# Molecular recognition of ZapA by a helical minibinder

A phenylalanine stood out from one helix of the target, the archaeal cell division protein ZapA, amid nonpolar residues bordered by charged ones. A 69-residue minibinder was edited against this site. Nothing was measured at the bench: all structures and effects on binding were computed predictions.

Target sequence: MEIQIKMVSAASEVFNYKKKNPIAIHEEIFQHVSDHIKEQRIRDGHIKLAMIAAAGKAFEIANKNPDLSEKEQLKQFVDHIPEILASIEED

Starting binder: SSSPEVRKLIDEAEKALFNGRGLNEERLEKLIRKLEKALKENPGNPELREILSTARAGLKMFKRLFHDQ

Structure prediction before any mutation:
């Protein structure tokens, strides 16, 4: 599914950037992810919203689990995809 | 820890920022205003400071993706 693939790509950018830049502040991380999403040229507002929420969840996971590998962080992220999509659809 | 009202506000912000619940520009702006007021009333609360910083970054990201298209 395209939306899930885009969500994973956004989350992966958060995890990768934070691993490469461990002292990065919140704004730097979200700026990087913003640039990544803009490069994908997403026109669908629903997909954009899902990618924003994915970045937020990834940020939370990385903060709570800084010693997990990127692969392990992504595995935890994937488990949240259905919940995020359901939350976005309700609003 | 924080008062029940502050805890509820932080939980609301976390749901929007980390789960996409009610995630829109107006809601984020309202959340930020409420968080700013709560922090002014509780200036030593690190959890409020942290979530406010995240919310501000999230709103900026939202605006960049929906306004600059």
């Amino acid at each position: 599914m395209e939306i899930q693939i885009k969500m994973v790509s956004a989350a992966s950018e958060v995890f990768n950037y934070k691993k490469k830049n461990p002292i990065a502040i919140h704004e730097e991380i979200f700026q990087h992810v913003s640039d990544h999403i803009k490069e994908q040229r997403i026109r669908d507002g629903h997909i954009k919203l899902a990618m924003i929420a994915a970045a937020g969840k990834a940020f939370e996971i990385a903060n709570k689990n800084p010693d997990l590998s990127e692969k392990e962080q992504l595995k935890q992220f994937v488990d949240h995809i259905p919940e995020i999509l359901a939350s976005i659809e309700e609003d | 820890s924080s008062s029940p009202e502050v805890r509820k506000l932080i939980d609301e912000a976390e749901k929007a920022l980390f789960n996409g619940r009610g995630l829109n520009e107006e809601r984020l702006e309202k959340l930020i205003r409420k968080l700013e007021k709560a922090l002014k009333e509780n200036p030593g609360n690190p959890e409020l400071r942290e979530i406010l910083s995240t919310a501000r970054a999230g709103l900026k990201m939202f605006k960049r993706l929906f306004h600059d298209q």

The binder's third helix laid T54, A57 and M61 against that phenylalanine, the target's F30, and continued through F62, L65 and F66 around the target's I52. Its first helix contributed F18, and the following loop L23.

## Step 1: N19G+R64D

The N19G+R64D variant looked, in prediction, like a far worse binder than the starting design. The binder's N19, in helix 1, had only grazed the target, while R64, in helix 3, had met the target's Q31, hydrogen-bonded to S34 and formed a salt bridge with D35. The variant could not be placed reliably, and neither edit could be blamed from this step alone.

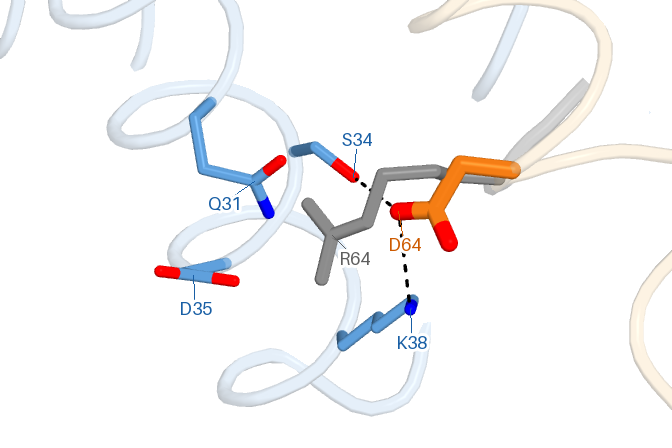
The binder's R64D is shown with target Q31, S34, D35 and K38, with the old side chain gray, the new one orange and target residues blue. Here and below, any dashes link polar atoms that lie close in one sampled model; a bond that most other predictions lack is treated as absent in the text.

## Step 2: L23D

Against the running best, the L23D variant lost on predicted affinity. The binder's loop leucine had rested on the target's L49, I52 and A53. Aspartate gave up those contacts and lay near the target's D91, so lost hydrophobic contact and charge repulsion probably both contributed.

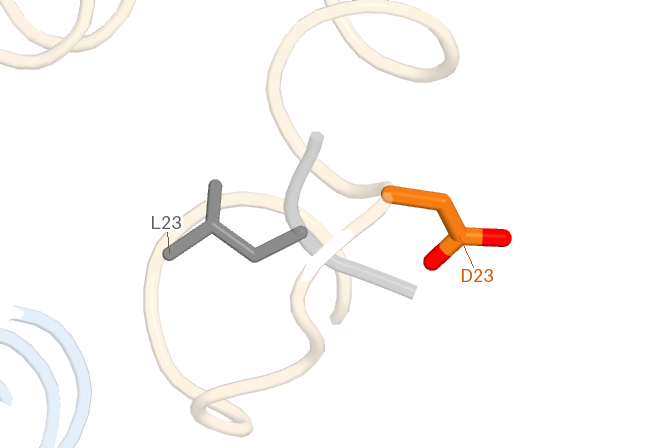
The L23D edit is shown with the old binder laid onto the new pose.

## Step 3: R21E

Incorporating R21E was predicted to boost affinity, and the edit was carried forward. The binder's loop arginine had brushed the target's S87, E90 and D91, whereas glutamate brushed only S87. The contacts did not explain the gain.

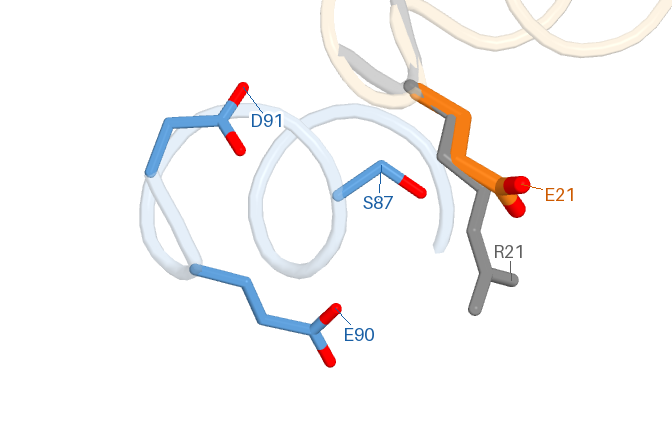
The binder's R21E is shown with target S87, E90 and D91.

## Step 4: L17Q+R64I

L17Q+R64I gave a far worse predicted binder, with no dependable bound structure. The binder's L17, in helix 1, had lightly touched the target's A53, G56 and K57, and glutamine made that position polar. Isoleucine could not reproduce R64's bonds to the target's Q31, S34 and D35. Either edit might have been responsible.

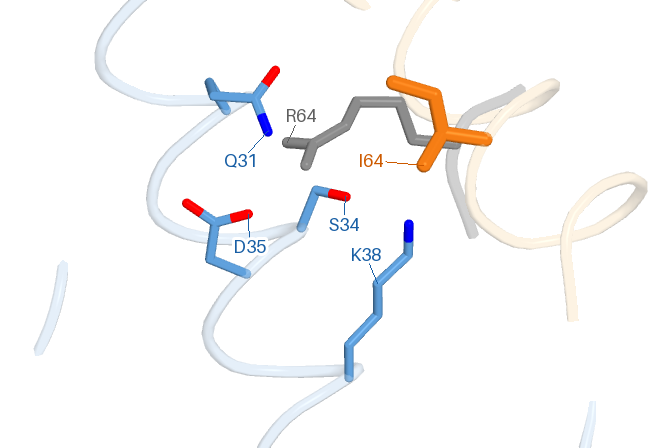
The binder's R64I is shown with target Q31, S34, D35 and K38.

## Step 5: L23F

For the L23F variant, binding was expected to deteriorate sharply, and its placement became uncertain. Phenylalanine was still hydrophobic, but its broad, rigid ring may not have fitted where leucine had met the target's L49, I52 and A53. Together with L23D, this suggested that both shape and nonpolar character mattered.

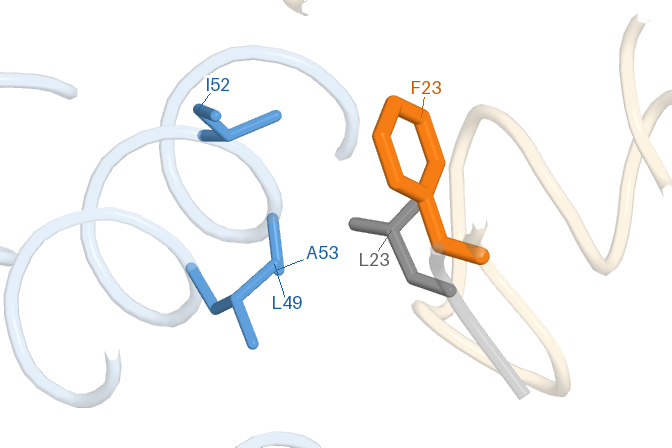
The binder's L23F is shown with target L49, I52 and A53.

## Step 6: F18Y

For predicted binding, F18Y was beneficial, and it joined R21E in the running best. Both rings, on binder helix 1, lay against the target's G56 and E60. Tyrosine may have kept the flat fit over glycine while offering a hydroxyl to the polar surroundings. Elsewhere, the binder's S53 and M61 gained packing against the target's H26 and A55, respectively.

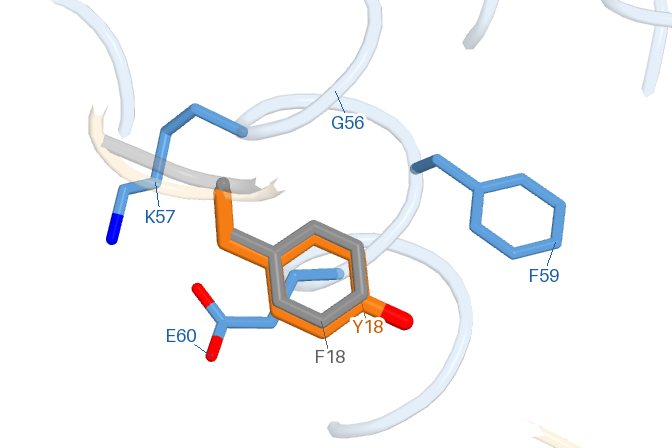
The binder's F18Y is shown with target G56, K57, F59 and E60.

## Step 7: L17Q+F66L

As modelled, L17Q+F66L looked like a much worse binder than the running best, and no trustworthy complex emerged. The binder's F66, at the end of helix 3, had covered the target's G45, K48 and I52. Leucine may have been too small for that patch, but L17Q, present in an earlier large loss, was also suspect.

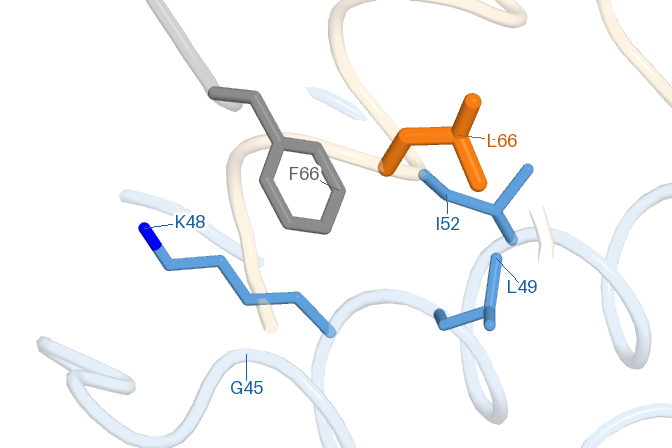
The binder's F66L is shown with target G45, K48, L49 and I52, with the variant laid onto the earlier design's pose.

## Step 8: T54S

The T54S variant lost to the running best on computed affinity. Serine, in binder helix 3, kept the hydrogen bond to the target's H26 but no longer touched F30 or F59. Threonine's extra methyl group apparently supplied useful contact with those rings.

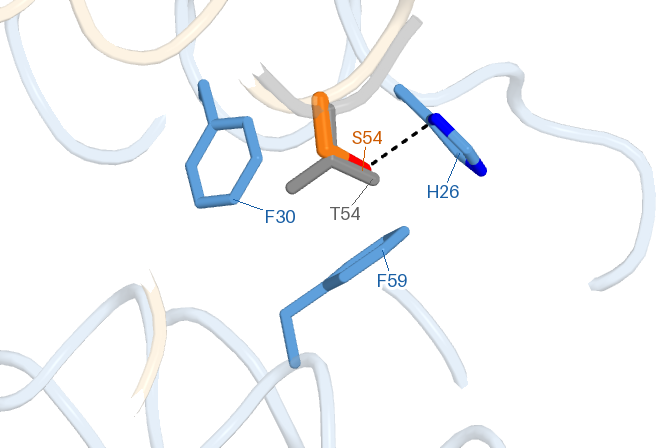
The binder's T54S is shown with target H26, F30 and F59.

## Step 9: E21L+F66L

Incorporating E21L+F66L was predicted to reduce affinity greatly and left the binding mode unresolved. The binder's E21 had only skimmed the target's S87 and D91, while F66 had pressed against G45, K48 and I52. A second large loss involving F66L hinted that the ring mattered, although the loss of the loop's charge could not be excluded as the cause.

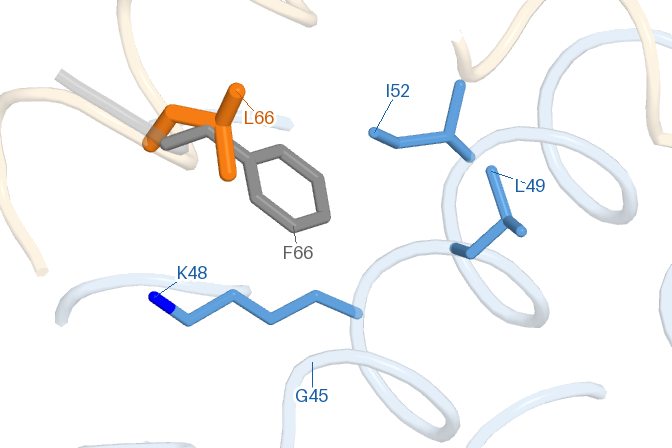
The F66L edit, with the variant overlaid on the earlier design's pose, is shown beside target G45, K48, L49 and I52.

## Step 10: F66S+D68N

F66S+D68N made a far worse binder in the prediction, with no reliable placement. Serine removed the binder's ring from the target's G45 patch, and asparagine removed the charge that had paired the binder's tail with the target's K38. The two effects could not be separated.

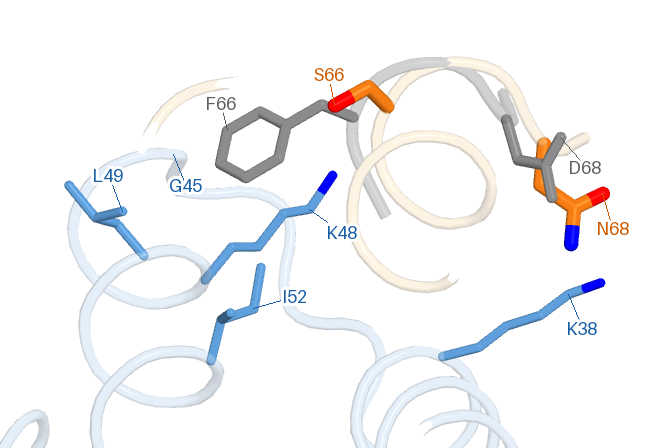
The binder's F66S+D68N is shown with target K38, G45, K48, L49 and I52.

## Step 11: N19G

For the N19G variant, modelled binding deteriorated severely, leaving no credible bound arrangement. In the running best, the binder's N19 touched the target's E83 and hydrogen-bonded to S87. Glycine removed the side chain and may also have loosened helix 1. This edit alone could therefore have accounted for the loss in step 1.

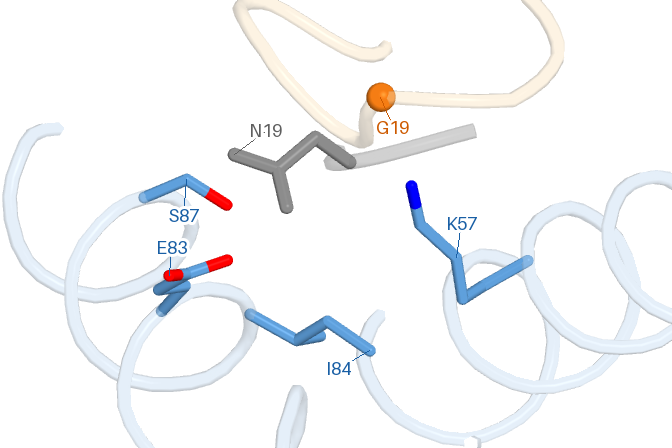
The binder's N19G is shown with target K57, E83, I84 and S87.

## Step 12: Y18A

Y18A was very harmful to predicted binding, and the binder could no longer be positioned with confidence. Alanine probably could not span the target's G56 and E60 as tyrosine and phenylalanine had. A glycine leaves an opening on a helix surface that an aromatic ring can cover well.

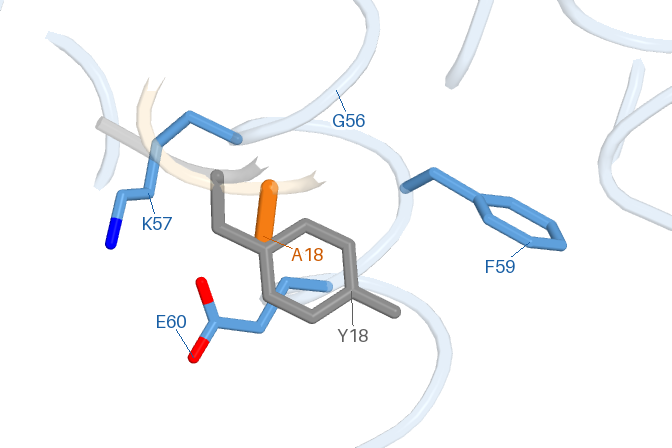
The binder's Y18A is shown with target G56, K57, F59 and E60.

## Step 13: M61Q

The M61Q variant looked like a far worse binder than the running best in the computation. The binder's M61, in helix 3, had reached the target's F30, V33, S34, I52 and A55. Glutamine stayed on F30, touched Q31 and hydrogen-bonded to S34, but left V33, I52 and A55. The new bond apparently could not repay the lost hydrophobic burial.

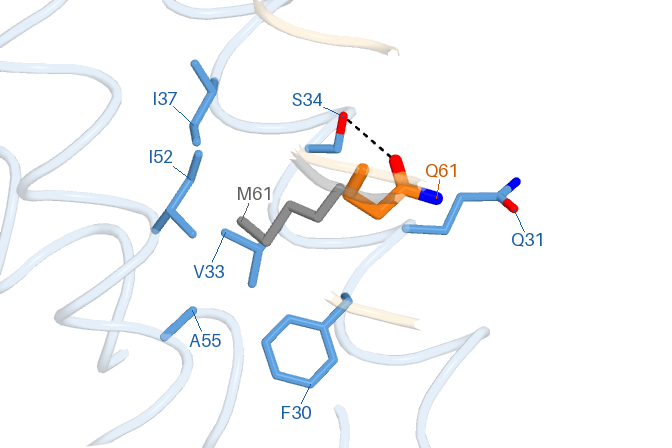
The binder's M61Q is shown with target F30, Q31, V33, S34, I37, I52 and A55.

## Step 14: D68E

Against the running best, D68E roughly tied on predicted affinity and was not kept. Both acids in the binder's tail formed a salt bridge with the target's K38, whose flexible side chain probably accommodated either length.

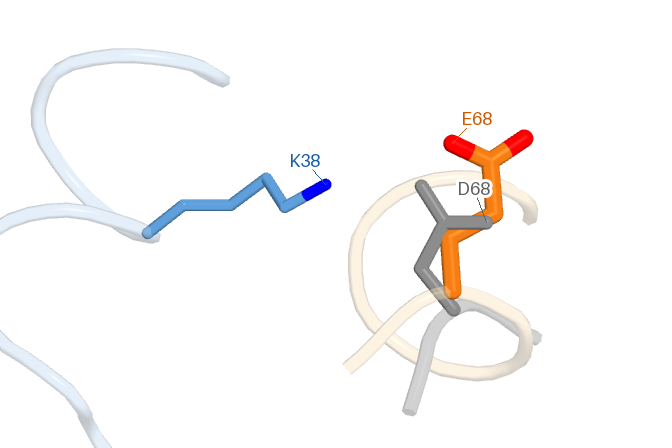
The binder's D68E is shown with target K38.

## Step 15: S53L

Incorporating S53L was expected to raise affinity, and it entered the running best. Like serine, leucine in binder helix 3 leaned on the target's H26, but it presumably covered more of the ring. The gain came even though the binder's T54 lost its hydrogen bond to that histidine.

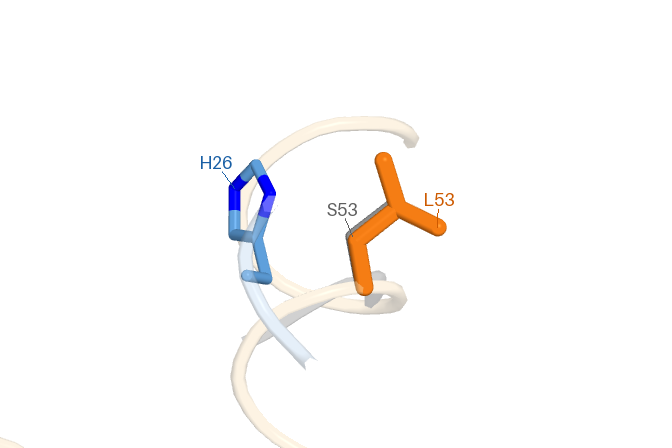
The binder's S53L is shown with target H26.

## Step 16: G58V+R64D

G58V+R64D gave a better predicted binder, and both helix 3 edits were kept. The binder's G58 had scarcely reached the target's F30, whereas valine sat against it. Aspartate gave up R64's salt bridge with the target's D35 and made only glancing contacts, but removed a positive charge near the target's K38. Better packing or reduced repulsion could have helped; neither edit was tested alone.

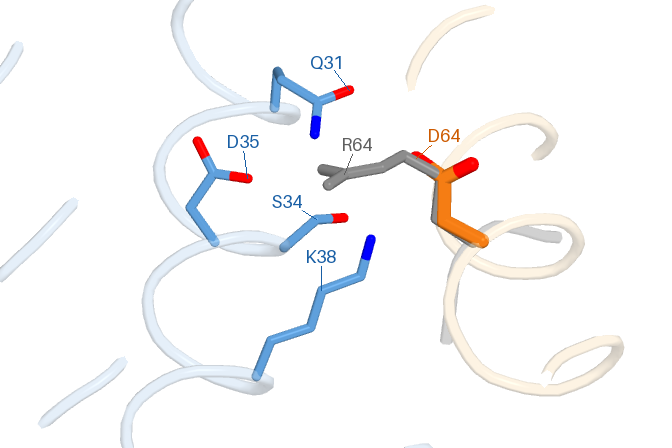
The binder's R64D is shown with target Q31, S34, D35 and K38.

## Step 17: K60A

For the K60A variant, predicted binding remained about the same, and the edit was not adopted. The binder's K60, in helix 3, had formed a salt bridge with the target's E27 and a hydrogen bond to Q31, while alanine made no lasting contact. Those polar bonds may have been worth little in water, or a new one between the binder's D64 and the target's S34 may have compensated.

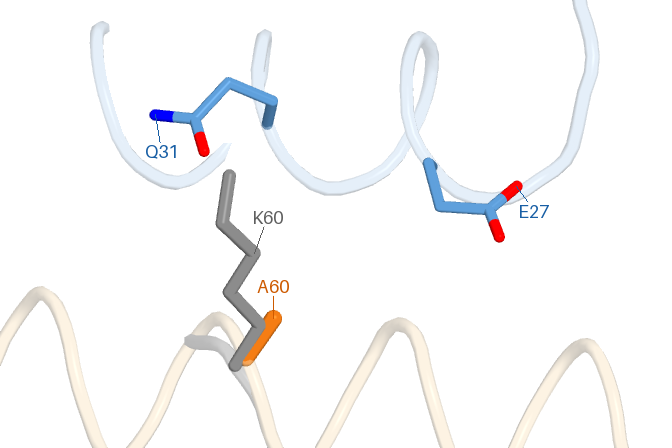
The binder's K60A is shown with target E27 and Q31.

## The final design: F18Y+R21E+S53L+G58V+R64D

The overall best came from step 16 and was predicted to bind far better than the starting design, with a confidently modelled interface.

Final binder: SSSPEVRKLIDEAEKALYNGEGLNEERLEKLIRKLEKALKENPGNPELREILLTARAVLKMFKDLFHDQ

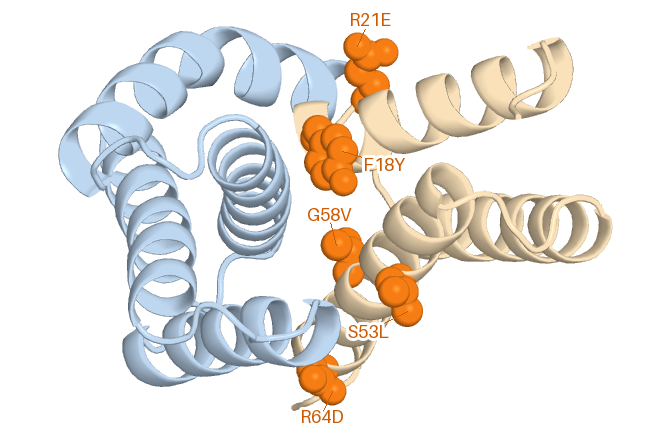
The whole final complex is shown with the target pale blue, the binder pale orange and the side chains that differ from the start as orange spheres.

## What ZapA wanted from a binder

The predictions favored a closely fitted nonpolar face on binder helix 3: methionine at 61 among the target's F30, V33 and I52, threonine rather than serine at 54 against F30 and F59, and leucine at 53 on H26. The binder's F62 and L65 extended this face but were never varied. Valine at 58, aspartate at 64 and phenylalanine at 66 were supported only by paired edits.

Elsewhere on the binder, they favored an aromatic ring at 18, preferably tyrosine, over the target's G56, along with a hydrogen-bonding asparagine at 19, glutamate over arginine at 21, and leucine at 23. The bordering salt bridges appeared more forgiving, since the binder's K60 was dispensable and either acid served at 68.

The binder changes to avoid, by these predictions, were a polar side chain at 61, an acid or bulky ring at 23, and trimming the side chains at 18, 19, 54 and, less certainly, 66.